The starting design is an antibody Fv modelled against a DUF4406 domain-containing protein from Megasphaera. It sits across a strand and nearby loops of the target, holding on mainly through CDR-H3 of its heavy chain (HC) and CDR-L2 of its light chain (LC). All structures and effects here come from computation, not experiment.

Target sequence: MKKKRLFYVSHPYGGNPENEKAVQDIIDEMSGRKLRPNSFIFMPFGDDSKFVSPIHILGSLYDAIPYIDGLDLCLSLLRRCDGIILCGDWQHSRGCMAEYGYAKASGIPVFFFPREA

Starting design: VH: QVQLVQSGAEVKKPGSSVKVSCKASGYTSTIGAVNWVRQAPGQGLEWIGQIDTSKGETNYNAKFQGRVTITVDKSTTTAYMELSSLRSEDTAVYFCAGTVQELEPNYLVYWGQGTTVTVSS VL: DIQMTQSPSSLSASVGDRVTITCKASQDIDNDLAWYQQKPGKAPKFLIYYADFSEWGVPDRFSGSGSGTDFTLTISSLQPEDFATYFCQQDYSKPATFGQGTKLEIK

Predicted complex (target, then binder):
């Protein structure tokens, strides 16, 4: 029986609704609702894997709390996840870079969603 | 999916060089790096080195540094490994193996069929 | 270089048996550990990564576990096609290194 896993979806946000849409599309694809040709390793994991995005959970709080408090909440969520999936132009997002650094330092498996596909 | 097809068996004399090819087909854009691994008869696996497909950066096992050159030709989706100054202990099956860009660690997801290189006088 | 030591070097088992193969790293490698299956005359086949993630298409009877220095591959109910040699590989630091292999034979 395959282990049920929770993946943290790391994507730039900046308060931009287009980033919210992009994250939803990525989650739909990884959940098997939009299958990629020649799926990569963790896709499709089947229906047992779950994905969480701080954008969908905390996006309504983006302007309501200080950035660092929002980041602290995101890292608290990440530490409960079985892996992080870096998406979009994450290397130019300080939030994504912080999440990446946290994952590397704490041994959380790191995955990349293909940007070129 | 991705297929890696290697060049045929080689018989070489000590002191010579061998160049093995590894042609990728299918969804080749997923390949992050091409690695070379060898297996001497009855032995385990030994990592030789790799080439990153995006920047062409190489990393070689120090044991082979100075004798190995790994290259990639993106136009033909073919990687090459050239090993020089061959000795009898270089007799082995040589595998190419591809990583995926979705993973940062260097896990060898796709494998070629292997190329037997025999070094004898 | 990080040394990877497998146990046992070989074992005989029957179809339906539960089989456990261990791999020990000479230093802490977090969870940067893969398992491969190799049949005679064939290339290795990628099975497990990050110690306990399964590659697509790998049967559920294969599972990995461990972190740090001690890792385990378990086959819960051995099938005829599982008789092969199994290798662990660390990817924590270069050069990548492999265990010496565990040959699983039919009894």

Residues marked HC or LC are the binder's and all others are the target's, numbered sequentially along each chain. In CDR-H3, HC Glu102 pairs backbone to backbone with Phe112, HC Leu103 rests on Phe111, and HC Glu104 reaches Tyr100 and Lys104. CDR-L2 covers Pro109 and Phe111 and meets the basic Lys3 and Arg5. Each step mutates the running best, initially this design.

True or false: with arginine in place of HC Glu102 and asparagine in place of LC Tyr50, the variant is predicted to outperform the running best. False, it underperforms badly, and no reliable pose emerges. The glutamate lies against Phe40, Phe42 and Pro114, while the tyrosine, in CDR-L2, covers Pro109 and Phe111 and hydrogen-bonds to the Val110 backbone. Arginine reverses the charge and asparagine lacks the ring, so either could be responsible.

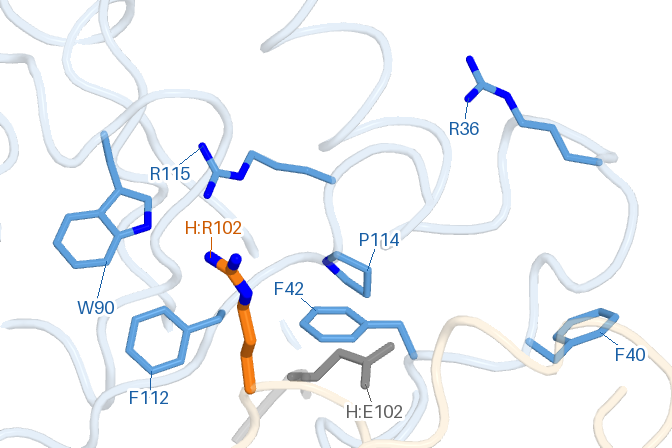
Arginine in place of HC Glu102 near Phe40, Phe42 and Pro114, with the old side chain gray, the new one orange and target residues blue. In every panel, a dashed line is a polar contact in that particular model; the description keeps to bonds found in a majority of the models.

What is the predicted binding consequence of phenylalanine in place of HC Leu103 and serine in place of LC Asp52? Decline, and a steep one, with no dependable model of the complex. The aspartate forms salt bridges with Lys3 and Arg5, which neutral serine cannot supply. A rigid ring may also fit poorly where leucine meets Phe111.

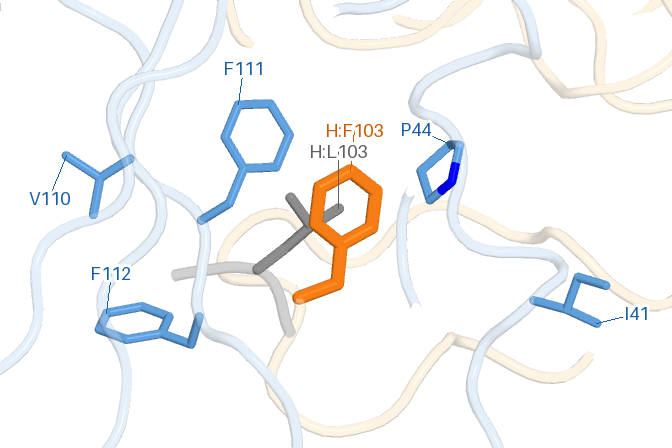
Phenylalanine in place of HC Leu103, with Ile41, Val110 and Phe111.

Do proline in place of HC Tyr27 and alanine in place of LC Glu55 make a stronger or a weaker predicted binder? Stronger, it seems, and this becomes the running best. Proline, in CDR-H1, touches Asn38 just as tyrosine does, and neither residue at LC 55, in CDR-L2, keeps hold of the target. Proline may stiffen its loop, but the contacts do not explain the gain.

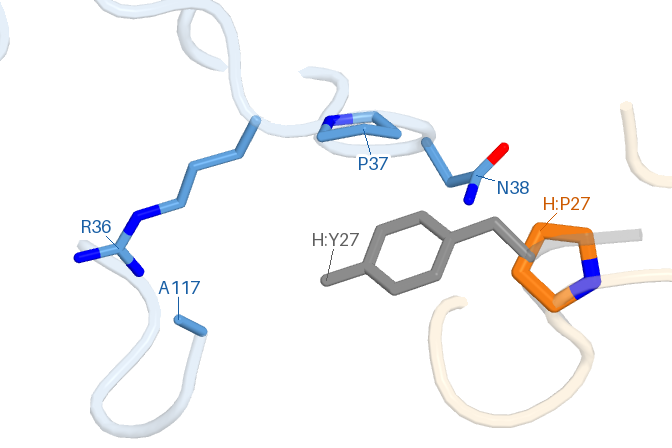
Proline in place of HC Tyr27, beside Pro37 and Asn38.

With asparagine in place of HC Thr30 and tryptophan in place of LC Asp52, can the variant out-bind the running best in the model? No, it falls far short and finds no convincing placement. The threonine, in CDR-H1, only grazes Asn38. The likelier cause is the bulky, uncharged tryptophan, which cannot pair with Lys3 and Arg5 as aspartate does.

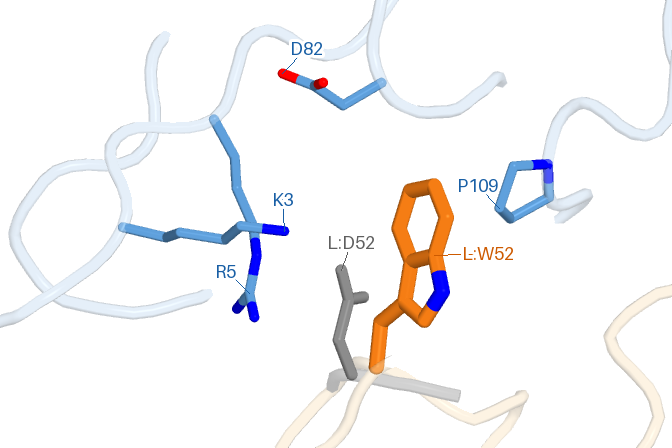
Tryptophan in place of LC Asp52, with Lys3, Arg5 and Asp82.

True or false: aspartate in place of LC Asn31 and serine in place of LC Phe53 should improve predicted binding. False, the variant does much worse, and its position is uncertain. The asparagine, in CDR-L1, hydrogen-bonds to the Gly107 backbone, and aspartate would lack its donor group. The phenylalanine nestles among Arg5, Phe7, Pro109 and Phe111, a largely nonpolar patch that small, polar serine probably cannot fill.

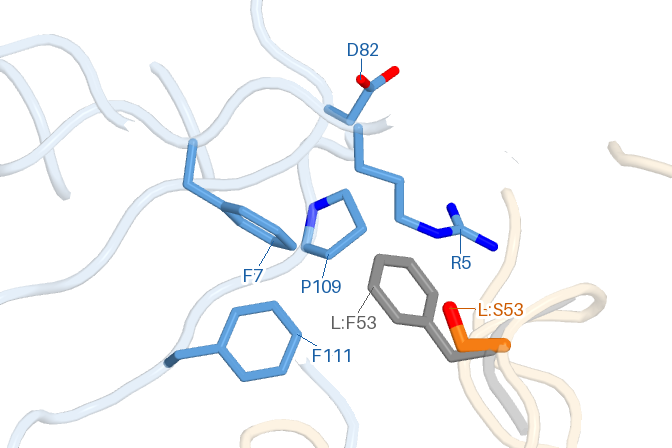
Serine in place of LC Phe53, laid onto the earlier design's pose, with Arg5, Phe7, Pro109 and Phe111.

What verdict describes the computed effect on binding of arginine in place of LC Trp56 and glutamate in place of LC Lys94? Improvement, and both mutations are carried forward. Tryptophan, at the end of CDR-L2, touches Met43, whereas the long, flexible arginine lies against Phe40 as well. HC Glu102 gains contact with Ser39 and a hydrogen bond to the Ile41 backbone, and HC Leu103 picks up Ile41, although it and LC Tyr49 leave Phe40. LC 94, in CDR-L3, makes no lasting contact before or after, so arginine is the more plausible contributor, though it is not tested alone.

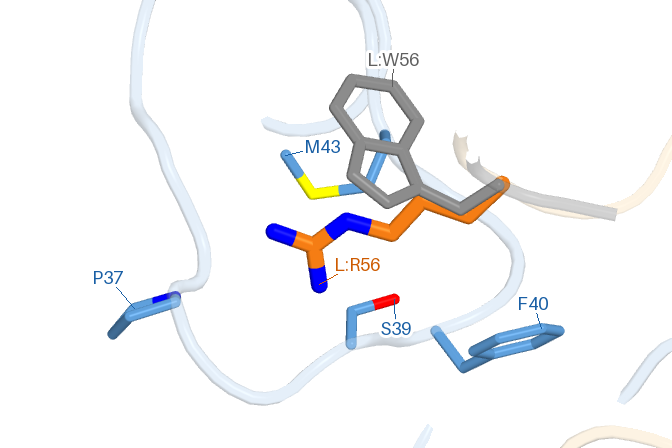
Arginine in place of LC Trp56, with Ser39, Phe40 and Met43.

Is a variant with leucine in place of HC Glu104 and tyrosine in place of LC Ser54 expected to bind more strongly or more weakly? More weakly, it seems. Leucine gives up the hydrogen bond to Tyr100 and the salt bridge with Lys104, and meets Pro44 and Phe111 in a shifted pose. Unlike the serine, the CDR-L2 tyrosine engages the target, touching Lys3 and bonding backbone to backbone with Gly46. These gains apparently fail to repay the lost polar contacts, which include the bond from HC Glu102 to Ser39.

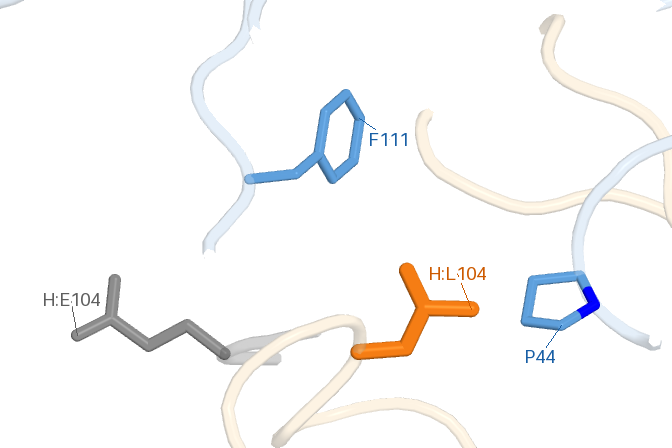
Leucine in place of HC Glu104, with the old binder laid onto the new pose, near Pro44 and Phe111.

Can tyrosine in place of HC Glu104 and leucine in place of LC Arg56 beat the running best in predicted binding? No, the variant trails by a wide margin and has no trustworthy pose. Tyrosine can hydrogen-bond but has no charge to offer Lys104. Leucine is shorter than arginine and may not span Phe40 and Met43.

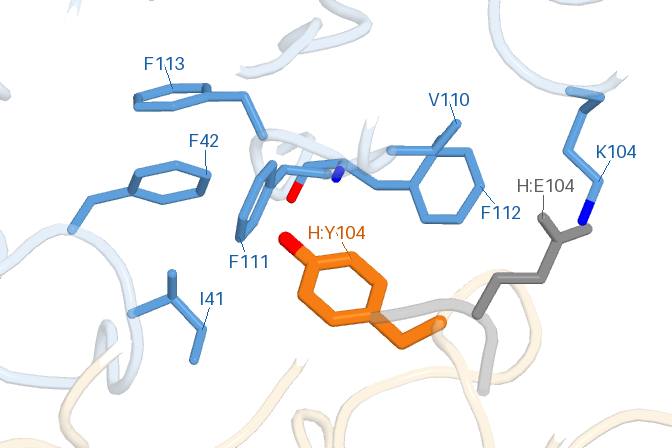
Tyrosine in place of HC Glu104, laid onto the earlier design's pose, with Lys104, Phe111 and Phe112.

True or false: isoleucine in place of HC Pro27 and alanine in place of HC Glu102 give better modelled binding. False, it is far worse. The pose shifts, and isoleucine touches Phe42 as well as Asn38. Alanine keeps the backbone bond to Phe112 but loses the glutamate's packing and its hydrogen bonds to Ser39 and the backbone of Phe40 and Ile41. This suggests that the glutamate side chain anchors the binder to that loop.

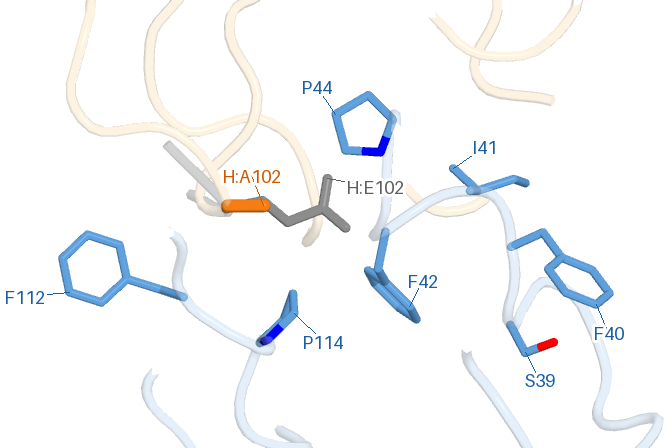
Alanine in place of HC Glu102, with Ser39 through Phe42 and Phe112.

What is predicted for binding with glycine in place of HC Leu103 and threonine in place of HC Val109? Decline, a large one, with no settled binding mode. Glycine removes the side chain that contacts Ile41 and Phe111 and may loosen CDR-H3. Threonine, in the same loop, brings a hydroxyl to where valine meets Phe40. Both reduce the nonpolar surface on offer.

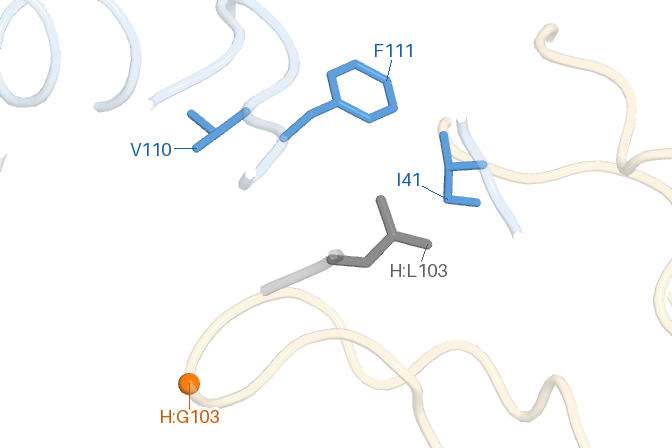
Glycine in place of HC Leu103, laid onto the earlier design's pose, with Ile41, Val110 and Phe111.

Do methionine in place of HC Pro27 and asparagine in place of LC Tyr49 make a stronger or a weaker candidate? Much weaker, by prediction, and the model cannot place it with confidence. Proline touches only Asn38, while the tyrosine, a framework residue, leans on Phe111. Losing that aromatic contact may matter more, but the effects are not separated.

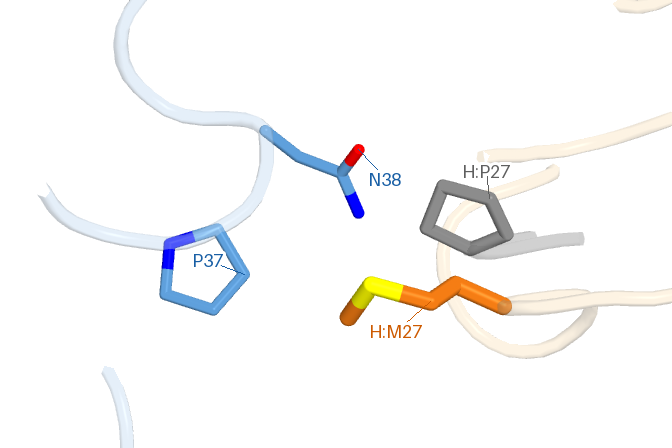
Methionine in place of HC Pro27, next to Pro37 and Asn38.

With arginine in place of HC Gln101 and valine in place of HC Leu103, is the variant predicted to out-bind the running best? No, it falls short. Arginine, like glutamine, merely brushes Phe112. Valine keeps Phe111 but misses Ile41, and neighbouring HC Glu102 loses its bonds to the Phe40 and Ile41 backbone. Leucine's reach may help seat this stretch of CDR-H3.

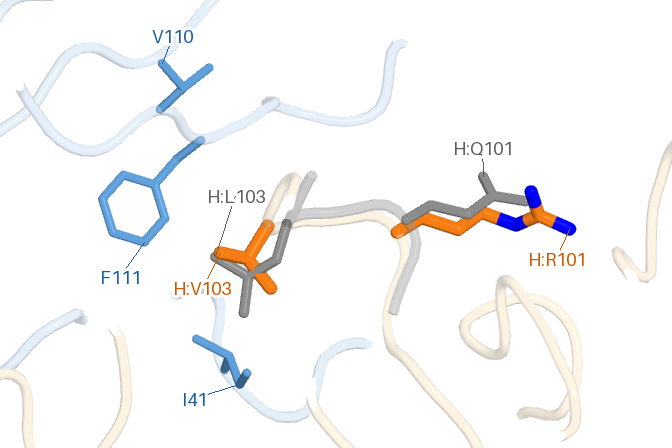
Valine in place of HC Leu103 and arginine in place of HC Gln101, with Ile41, Val110 and Phe111.

True or false: valine in place of HC Glu102 and aspartate in place of LC Phe53 would raise computed binding. False, it drops sharply, leaving no credible pose. Valine's side chain cannot hydrogen-bond to the Ser39 loop. Aspartate might seem to suit Arg5, but it replaces a ring with a charge beside Phe7, Pro109 and Phe111, which is probably costly.

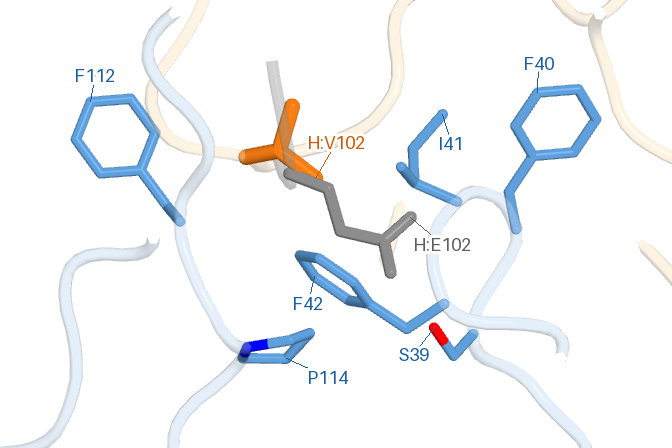
Valine in place of HC Glu102, laid onto the earlier design's pose, with Ser39 through Phe42.

What verdict sums up the expected binding effect of glutamine in place of HC Leu103 and glycine in place of LC Phe53? Decline, and a severe one, with the complex left ill-defined. Both original side chains press on Phe111. A polar amide on one side and no side chain on the other would presumably leave that ring poorly covered.

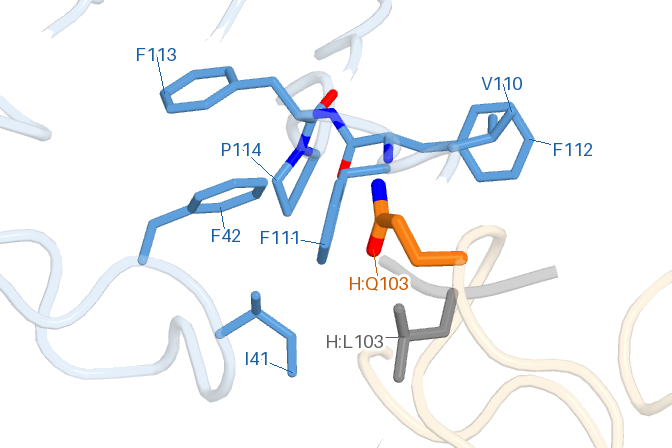
Glutamine in place of HC Leu103, laid onto the earlier design's pose, with Ile41 and Phe111.

Is predicted binding stronger or weaker with aspartate in place of HC Glu102 and phenylalanine in place of LC Tyr50? Far weaker, it seems, with no reliable arrangement. Aspartate keeps the charge but may be too short to reach the Ser39 loop. Phenylalanine keeps the ring but lacks the hydroxyl that probably bonds to the Val110 backbone. At least one of these conservative changes appears to remove something important.

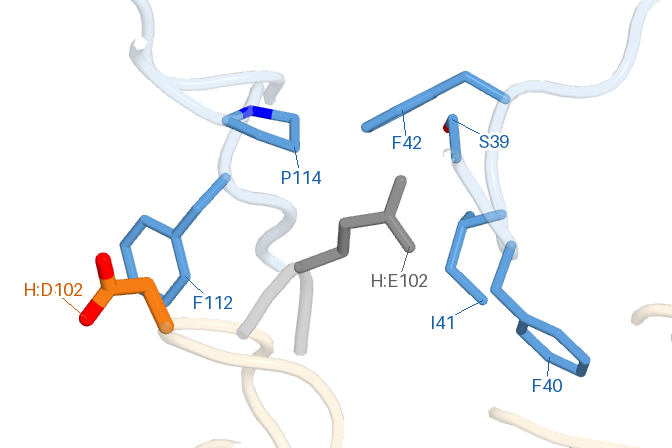
Aspartate in place of HC Glu102, laid onto the earlier design's pose, with Ser39, Phe40 and Ile41.

Can glutamate in place of HC Pro27 and isoleucine in place of HC Leu103 surpass the running best in modelled binding? No, the variant does worse. Glutamate still touches Asn38, though HC Thr30 no longer does. Isoleucine, like valine, holds Phe111 but loses Ile41, and HC Glu102 again drops its bond to the Phe40 backbone. The repeat suggests that branching next to the backbone suits this position less well than leucine's shape.

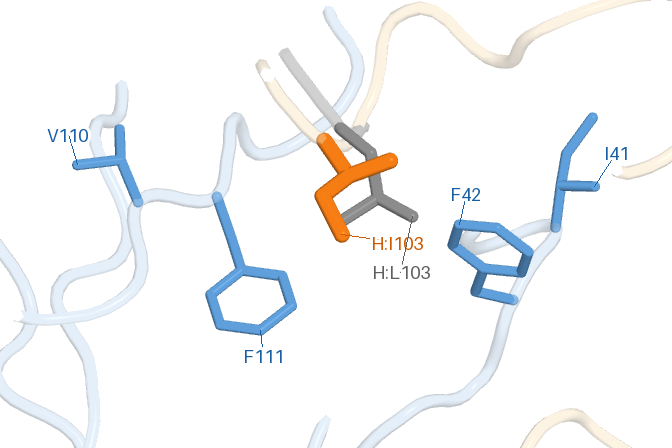
Isoleucine in place of HC Leu103, with Ile41, Val110 and Phe111.

True or false: with tyrosine in place of HC Glu104 and serine in place of LC Phe53, the variant is expected to outperform the running best. False, it lags far behind and cannot be positioned reliably. The pair removes both the charge facing Lys104 and the ring between Phe7 and Phe111. Each mutation also appears in an earlier poor variant, but neither is tested alone.

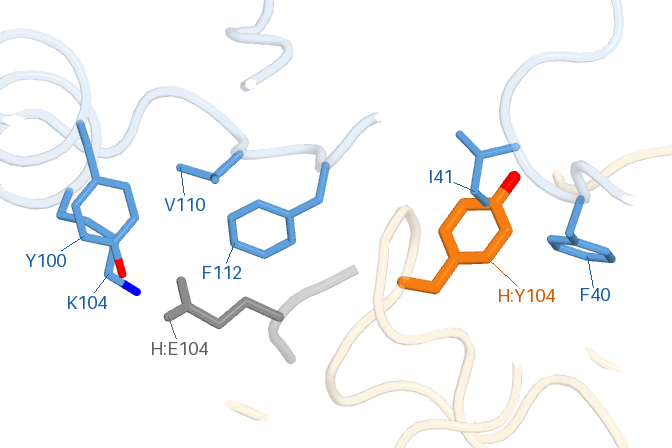
Tyrosine in place of HC Glu104, laid onto the earlier design's pose, with Tyr100, Lys104 and Phe112.

The best design overall comes from the sixth step and carries HC Pro27 with LC Ala55, Arg56 and Glu94. It is predicted to bind far better than the start, though its modelled interface is only moderately certain.

Final design: VH: QVQLVQSGAEVKKPGSSVKVSCKASGPTSTIGAVNWVRQAPGQGLEWIGQIDTSKGETNYNAKFQGRVTITVDKSTTTAYMELSSLRSEDTAVYFCAGTVQELEPNYLVYWGQGTTVTVSS VL: DIQMTQSPSSLSASVGDRVTITCKASQDIDNDLAWYQQKPGKAPKFLIYYADFSARGVPDRFSGSGSGTDFTLTISSLQPEDFATYFCQQDYSEPATFGQGTKLEIK

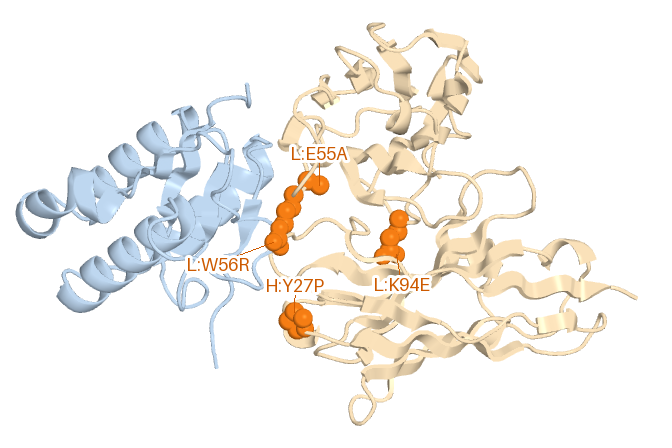
The whole final complex, with the target pale blue, the binder pale orange and side chains that differ from the start as orange spheres.

Because the mutations come in pairs, preferences at single positions remain inferences. The predictions favor a binder that covers the nonpolar patch around Pro109 and Phe111 with aromatic rings at LC 49, 50 and 53, keeping tyrosine at LC 50, and with leucine at HC 103 reaching across to Ile41. Around that patch they favor acidic side chains: glutamate at HC 102 for the Ser39 loop, glutamate at HC 104 for Tyr100 and Lys104, and aspartate at LC 52 for Lys3 and Arg5. Arginine at LC 56 appears to suit Phe40 and Met43, and proline at HC 27 sits well by Asn38. They disfavor shortening, neutralizing or reversing the acids, trading the rings for small or polar residues, and replacing HC Leu103, even with a close relative.